The binder covers a largely helical surface of the clostridial esterase TesA, where polar and charged side chains are interspersed with leucines, a methionine and a tyrosine, and neighbouring loops contribute a phenylalanine. Every statement about binding here rests on a computed assessment of a predicted structure, and nothing is measured.

Target sequence: MKIICAGDSLTYGYGVRENECWVSLLQANSSHEIINKGVNGDTTSSLLNRSYEDILSLKPCYAIIMCGTNDFLMGSSLNRTFDNIKLLYEEMINSSIKVILMTPPPVFSDFAKERWSSFIDYTKVNLKIKELGELIKDFSIANDIKSINLFKFFEKYQNEFNNLFSDGIHLTAKGHLLIYNNLENLKLLH

The starting design, an 86-residue minibinder with two helices: SPLTKREAIARYLRRLEKNAQELGEFLEASAEAIDDMTAKRISGDVGPAEFKAFMAERQRMYDGFVGRFNRLQAENKAKLAAALLR

Modelled complex:
Amino acid sequence: MKIICAGDSLTYGYGVRENECWVSLLQANSSHEIINKGVNGDTTSSLLNRSYEDILSLKPCYAIIMCGTNDFLMGSSLNRTFDNIKLLYEEMINSSIKVILMTPPPVFSDFAKERWSSFIDYTKVNLKIKELGELIKDFSIANDIKSINLFKFFEKYQNEFNNLFSDGIHLTAKGHLLIYNNLENLKLLH
Amino acid sequence: SPLTKREAIARYLRRLEKNAQELGEFLEASAEAIDDMTAKRISGDVGPAEFKAFMAERQRMYDGFVGRFNRLQAENKAKLAAALLR
């Protein structure tokens, strides 16, 4: 199968070696063709803008979509961010592409305040990511979509966040491995 | 399946509109953040050095956002023009 992973820097693998990204780990442990279409800094609007060239025209069997962190870091509304994700889903289904929706992990505010920006309200950012996860869950149930809630999954590892996050936004190699292990345990592509 | 002429026109017009709406939301959020910090500067809760650092960060965020917005809109306008000629 051809599978496209589309999203932002958390999919691109910013800050880790190429072979340490969760997409590369999936690729290395699968007979499927898995293509990384993460773009650093992307919002859901930016991803929607390139969706034809980077996803639809490639005719994958699956698209794994994870995006929204940069929207919320920039102060974008929850509803507009989710509307863009729904539009992405609709474009995929209209092209006979199966979708897996992933909620992004949280940001680690302790690191992000020191290493990213002291002026962003990371409590509000995390509330929006958490609420996006609930919207994706409800939408996925209503439409029989596979979904992954990395926000909830990472909450179980709060005591490990010092090792999972680099600057509070981006992940370490261990953080990427944690994503990969979650996806493998869920048998995402069976 | 490939985009028809009609589908391409509708797609790129929608992209132009959605990106313009995103710019409007960014500018509104930015104005609110600046107003809040300005109030703190006036009240004395924030000193001049911290206010200057905040404004420099807002300027960097603005430049990054506008640069991406301009690139996306130029691409969408070019694709719309190409679709109109088909």

Each mutant is made from the best design so far and compared with it, and mutations always refer to the binder.

## Mutant 1: A29T

Predicted binding with A29T holds. Alanine in the first helix only grazes target M74 and G75, and threonine does the same. The larger side chain appears to add nothing, and alanine stays.

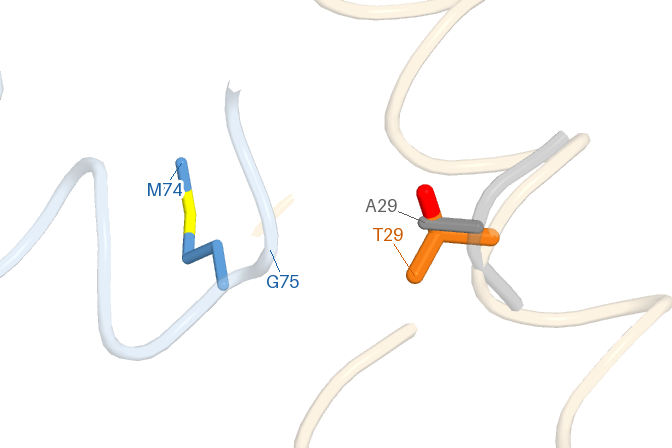
A29T beside target M74 and G75, with the old side chain in gray, the new one in orange and target residues in blue. These views use one predicted model apiece and draw its polar contacts as dashes; the text counts only contacts that most of the models share.

## Mutant 2: R11I

R11I is predicted to weaken binding. This first-helix arginine hydrogen-bonds to target S51, rests against Y52 and forms a salt bridge with E91. Isoleucine can supply neither polar interaction, which may explain why the mutant cannot be placed reliably on the target.

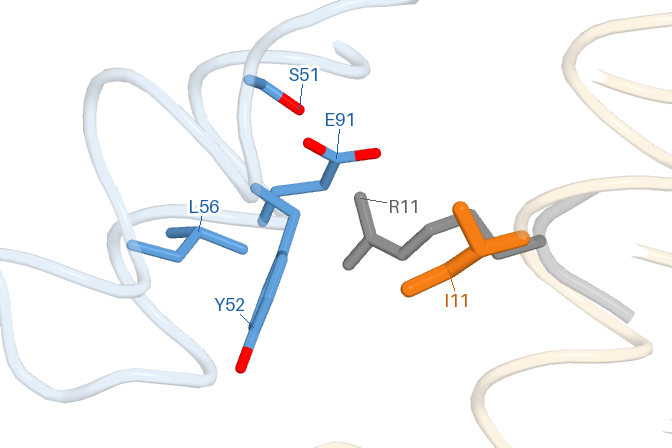
R11I with target S51, Y52, L56 and E91.

## Mutant 3: R15L

The complex bearing R15L is predicted to be far tighter than that of the starting design. Leucine preserves this first-helix position's packing against target L48 and N49, while giving up a salt bridge to E91 and a hydrogen bond to the L48 backbone. Binder R11 now bonds to that backbone instead. Elsewhere, binder A53 and K79 gain packing against target F119 and E53, respectively, and binder K18 loses its bond to target N84.

A nonpolar side chain plausibly suits target L48 and relieves crowding among the binder's arginines. R15L is carried forward.

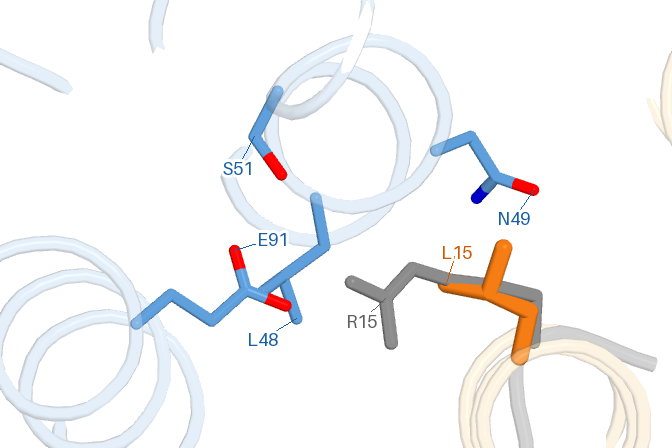
R15L with target L48, N49, S51 and E91.

## Mutant 4: N76T

Modelled binding with N76T worsens sharply. Both side chains hydrogen-bond from the second helix to target N49, so the local contact does not explain the result. Among several shifts elsewhere, binder R14 and E22 lose packing against target L87 and T43, perhaps as the interface adjusts to threonine's shorter reach.

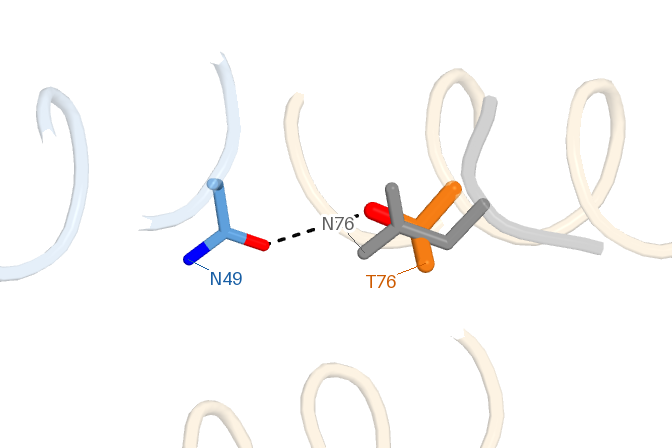
N76T beside target N49.

## Mutant 5: D35R

D35R improves predicted binding. Neither residue makes a lasting contact with the target from this first-helix position, so the contacts offer no explanation. The charge reversal might act through longer-range electrostatics or on the helix itself. D35R joins R15L in the best design so far.

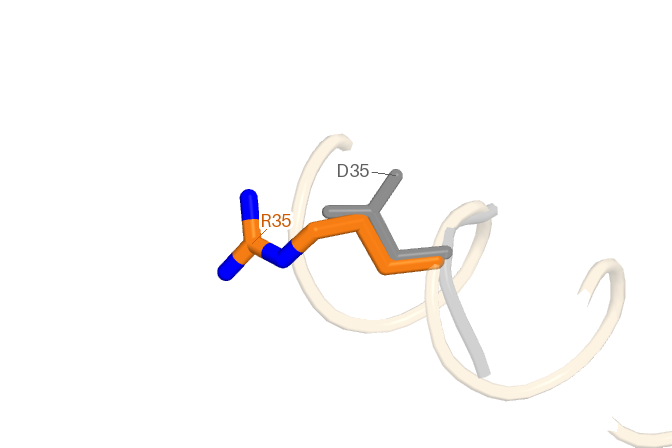
D35R, with no target residue near enough to be drawn.

## Mutant 6: R11V

With R11V, the complex is expected to be far looser than with the best design so far. Arginine at this stage engages target S51, Y52, E91 and the L48 backbone. Valine has neither the length nor the polar groups to replace it, and the prediction settles on no dependable binding mode.

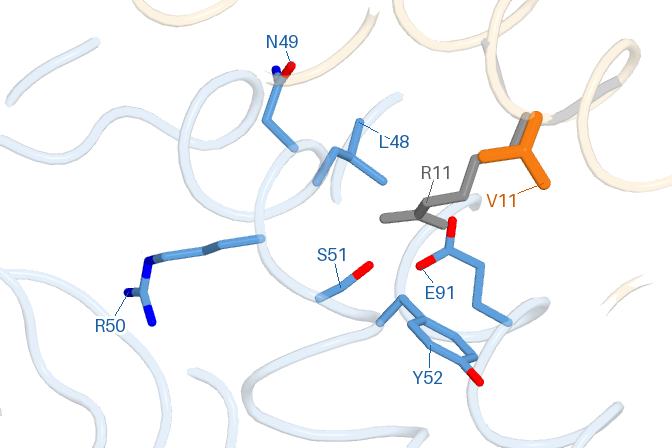
R11V overlaid on the earlier design's pose, with target L48, S51, Y52 and E91 among the residues shown.

## Mutant 7: F65Q+R68K

Computed binding with F65Q+R68K improves. In the second helix, glutamine lies against target M74 as phenylalanine does, while lysine hydrogen-bonds to target T43 and S46, which arginine only brushes. Binder E22 and F26 also gain packing against target M74, and binder K18 against target L48.

The new bonds to two hydroxyl-bearing residues are an attractive explanation, but the contributions of the mutations cannot be separated. Both are carried forward.

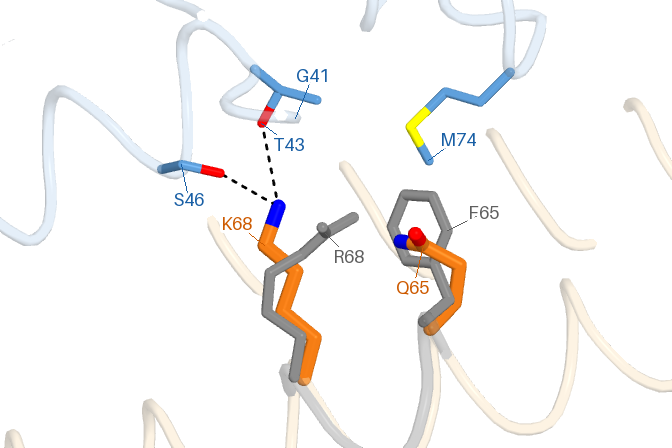
F65Q+R68K with target G41, T43, S46 and M74.

## Mutant 8: L15D

L15D greatly weakens predicted binding and leaves the binder's placement uncertain. Leucine sits against target L48 and N49. Aspartate would bring a short, charged side chain to this partly nonpolar patch, probably losing packing while paying to shed its water.

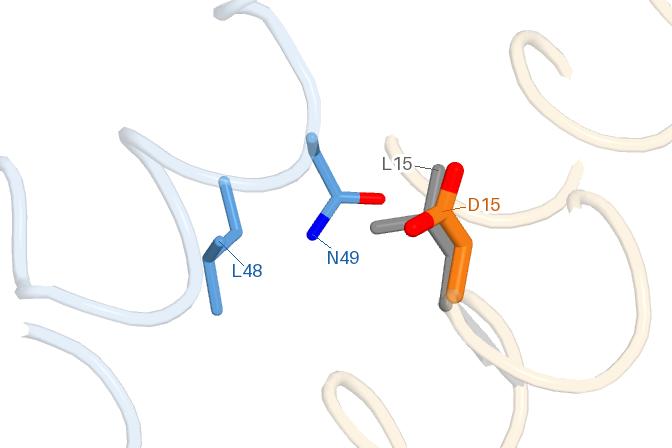
L15D superimposed on the earlier design's pose, beside target L48 and N49.

## Mutant 9: Q65D

The modelled complex bearing Q65D is much looser. Aspartate still touches target M74, but binder E22 loses its hold on target T43 and hydrogen-bonds to S45 and N84 instead. Since phenylalanine and glutamine are both accommodated at position 65, the likely difficulty is a shorter, negatively charged side chain beside the methionine.

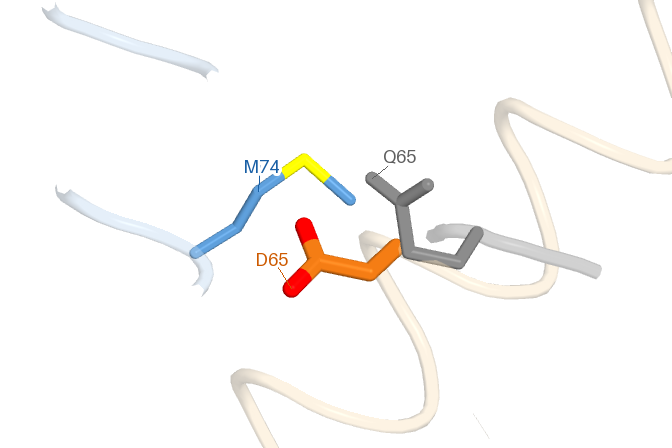
Q65D beside target M74.

## Mutant 10: E25T+L72N

Binding with E25T+L72N is predicted to worsen greatly. In the first helix, glutamate forms a salt bridge with target R80 and hydrogen-bonds to the side chain and backbone of S77. Threonine touches target S76 and R80 and hydrogen-bonds to the latter, but loses the charge pairing and the S77 bonds. In the second helix, asparagine keeps leucine's contact with target N49, though with a more polar surface. Either mutation could be responsible.

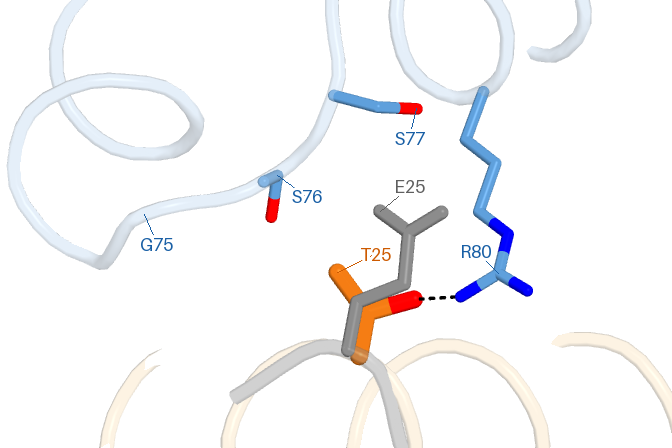
E25T with target G75, S76, S77 and R80.

## Mutant 11: L15T

L15T substantially weakens computed binding, and no reliable arrangement of the complex emerges. Threonine is uncharged, so aspartate's charge is probably not the whole problem at this position. Covering target L48 and N49 seems to call for leucine's nonpolar bulk, and threonine is also less favorable in a helix.

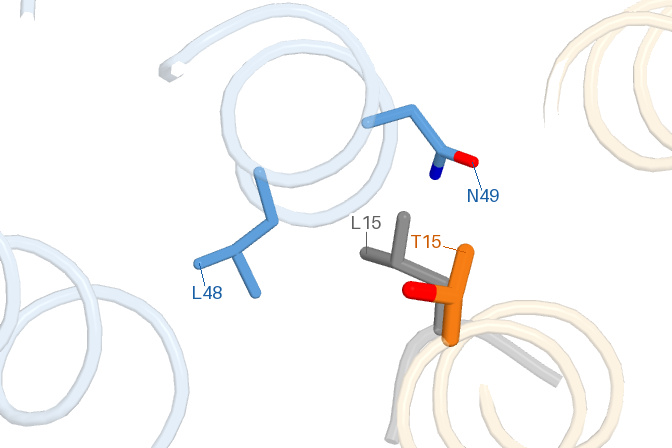
L15T overlaid on the earlier design's pose, beside target L48 and N49.

## Mutant 12: R14W

The binder bearing R14W is expected to form a far looser complex. From the first helix, arginine lies along target L87 and pairs with E91. Tryptophan contacts target L87 and L48, but the salt bridge disappears and the binder shifts, losing packing elsewhere against target M74 and E53. Aromatic bulk apparently cannot make up for the charge pair.

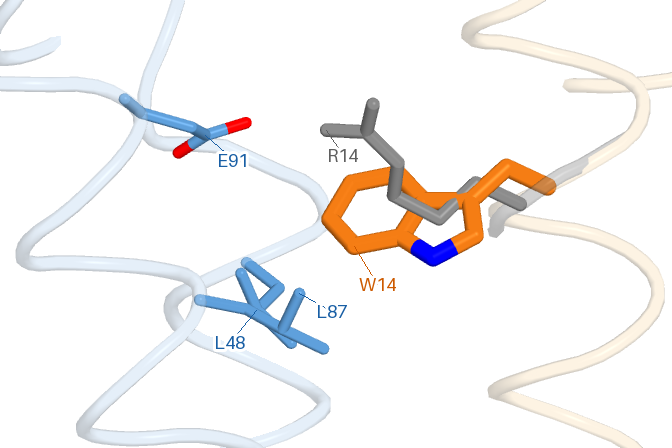
R14W with target L48, L87 and E91.

## Mutant 13: L3V

Predicted binding with L3V worsens markedly. Leucine, in the binder's N-terminal loop, rests against target Y52, whereas the valine mutant has no well-defined position on the target. Although also hydrophobic, valine may be too short to reach the ring.

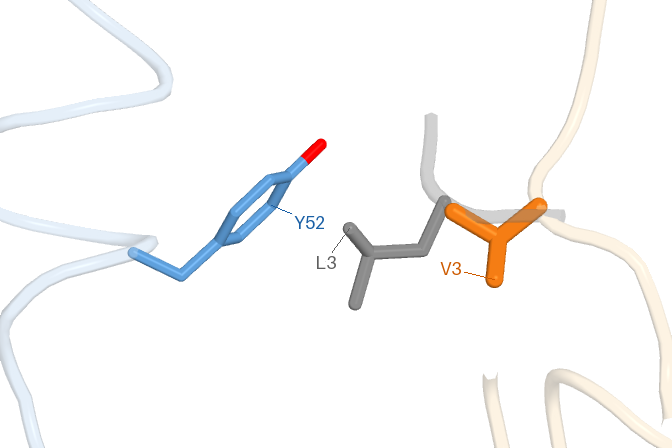
L3V superimposed on the earlier design's pose, beside target Y52.

## Mutant 14: R11E

R11E is predicted to weaken binding severely, and the docking is uncertain. Glutamate cannot donate arginine's hydrogen bonds to target S51 and the L48 backbone, and it would face E91 with a like charge. Together with the isoleucine and valine mutants, this suggests a need for a long, positively charged donor.

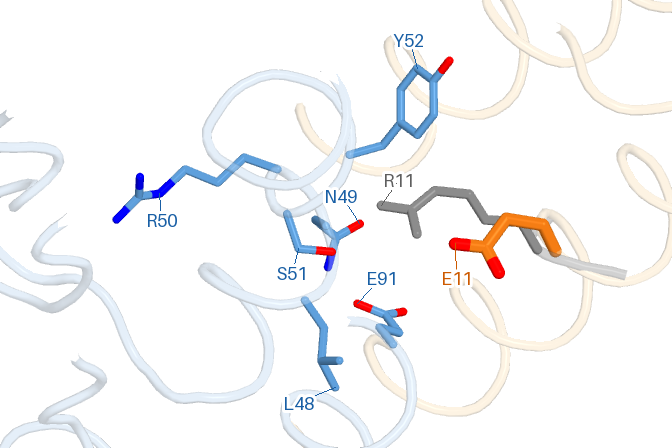
R11E overlaid on the earlier design's pose, with target residues including L48, S51, Y52 and E91.

## Mutant 15: F26L

The computed complex with F26L is much looser than with the best design so far. Leucine maintains the first helix's contact with target M74 and adds one with S76, so local contacts alone do not account for the drop. However, binder E22 loses contact with target T43, and the backbone of binder S1 loses its bond to target Y52. The aromatic ring may help to seat the helix.

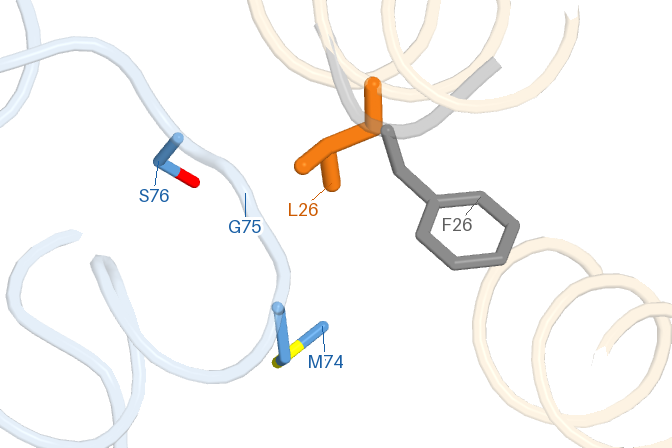
F26L with target M74, G75 and S76.

## Mutant 16: R11G+E50A

Modelled binding with R11G+E50A worsens greatly, leaving no trustworthy placement. Glycine removes the side chain that links target L48, S51 and E91, while alanine shortens a second-helix residue that lies against target F119. The other mutants at position 11 make the lost arginine a likely cause, but the effect of E50A alone is unknown.

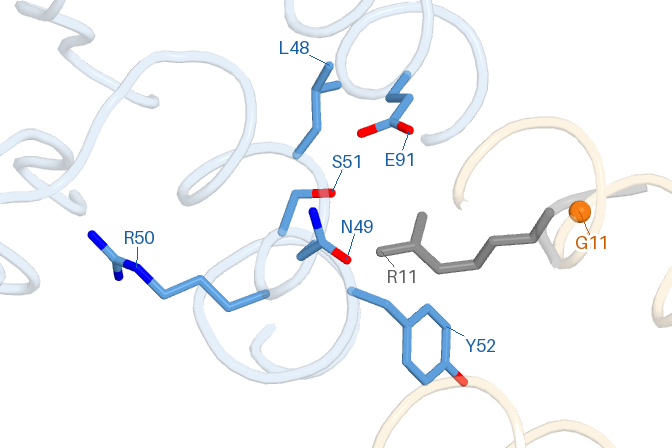
R11G superimposed on the earlier design's pose, with target residues including L48, S51, Y52 and E91.

## Mutant 17: N19H

N19H strongly weakens predicted binding. Asparagine in the first helix hydrogen-bonds to target S45 and N49, and with histidine the geometry of the complex is unresolved. Histidine can also form hydrogen bonds, but its larger ring probably cannot fit where the compact amide does.

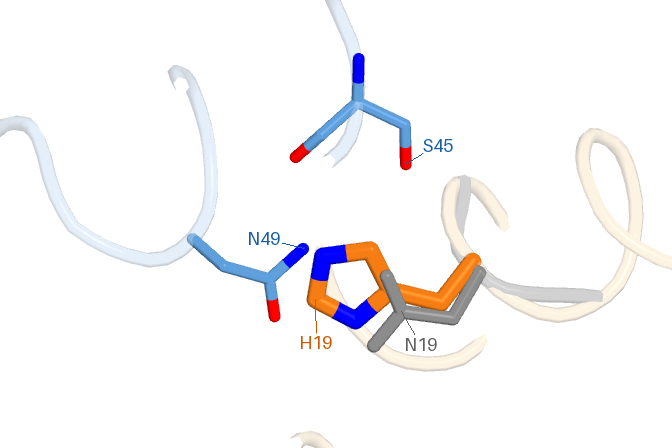
N19H overlaid on the earlier design's pose, beside target S45 and N49.

## Mutant 18: E57N+K68R

The complex bearing E57N+K68R is predicted to be far looser. In the second helix, asparagine retains glutamate's packing against target F119 but loses the hydrogen bond to S117. Arginine bonds to target S46 alone, where lysine also reaches T43. Binder F26 and M37 lose their respective packing against target M74 and F119. Each mutation removes a polar contact, so neither can be singled out.

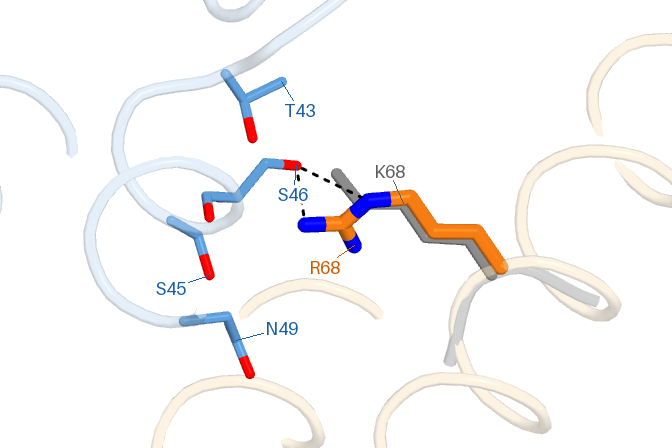
K68R with target T43, S45, S46 and N49.

## The resulting design and its interface

The best design overall is mutant 7, which carries R15L+D35R+F65Q+R68K. It is predicted to bind far better than the starting design, and its interface is modelled with confidence.

Its sequence: SPLTKREAIARYLRLLEKNAQELGEFLEASAEAIRDMTAKRISGDVGPAEFKAFMAERQRMYDGQVGKFNRLQAENKAKLAAALLR

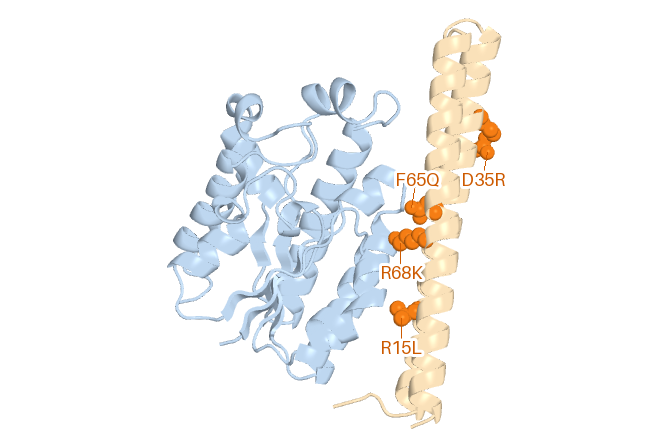
The whole final complex, with the target in pale blue, the binder in pale orange and the side chains changed by R15L+D35R+F65Q+R68K as orange spheres.

Around target L48, Y52 and E91, the predictions favor leucines at binder positions 3 and 15 for packing, and arginines at 11 and 14 for salt bridges, with binder R11 also donating hydrogen bonds. Target N49 is best met by asparagines at binder positions 19 and 76. Beside target M74, the preference is for an aromatic ring at binder position 26 and an uncharged side chain at 65. Arginine is favored over aspartate at binder position 35, although it makes no steady contact.

On the less direct evidence of paired mutations, the predictions also favor binder K68 for target T43 and S46, binder E25 for target S77 and R80, and binder E57 for target S117, next to the cluster of side chains around target F119.

They disfavor acidic residues at binder positions 11, 15 and 65, β-branched replacements at 3, 11, 15 and 76, and bulky rings at 14 and 19. Even conservative exchanges can be costly in these models, so a side chain for this surface should match its site in length and shape as well as in polarity.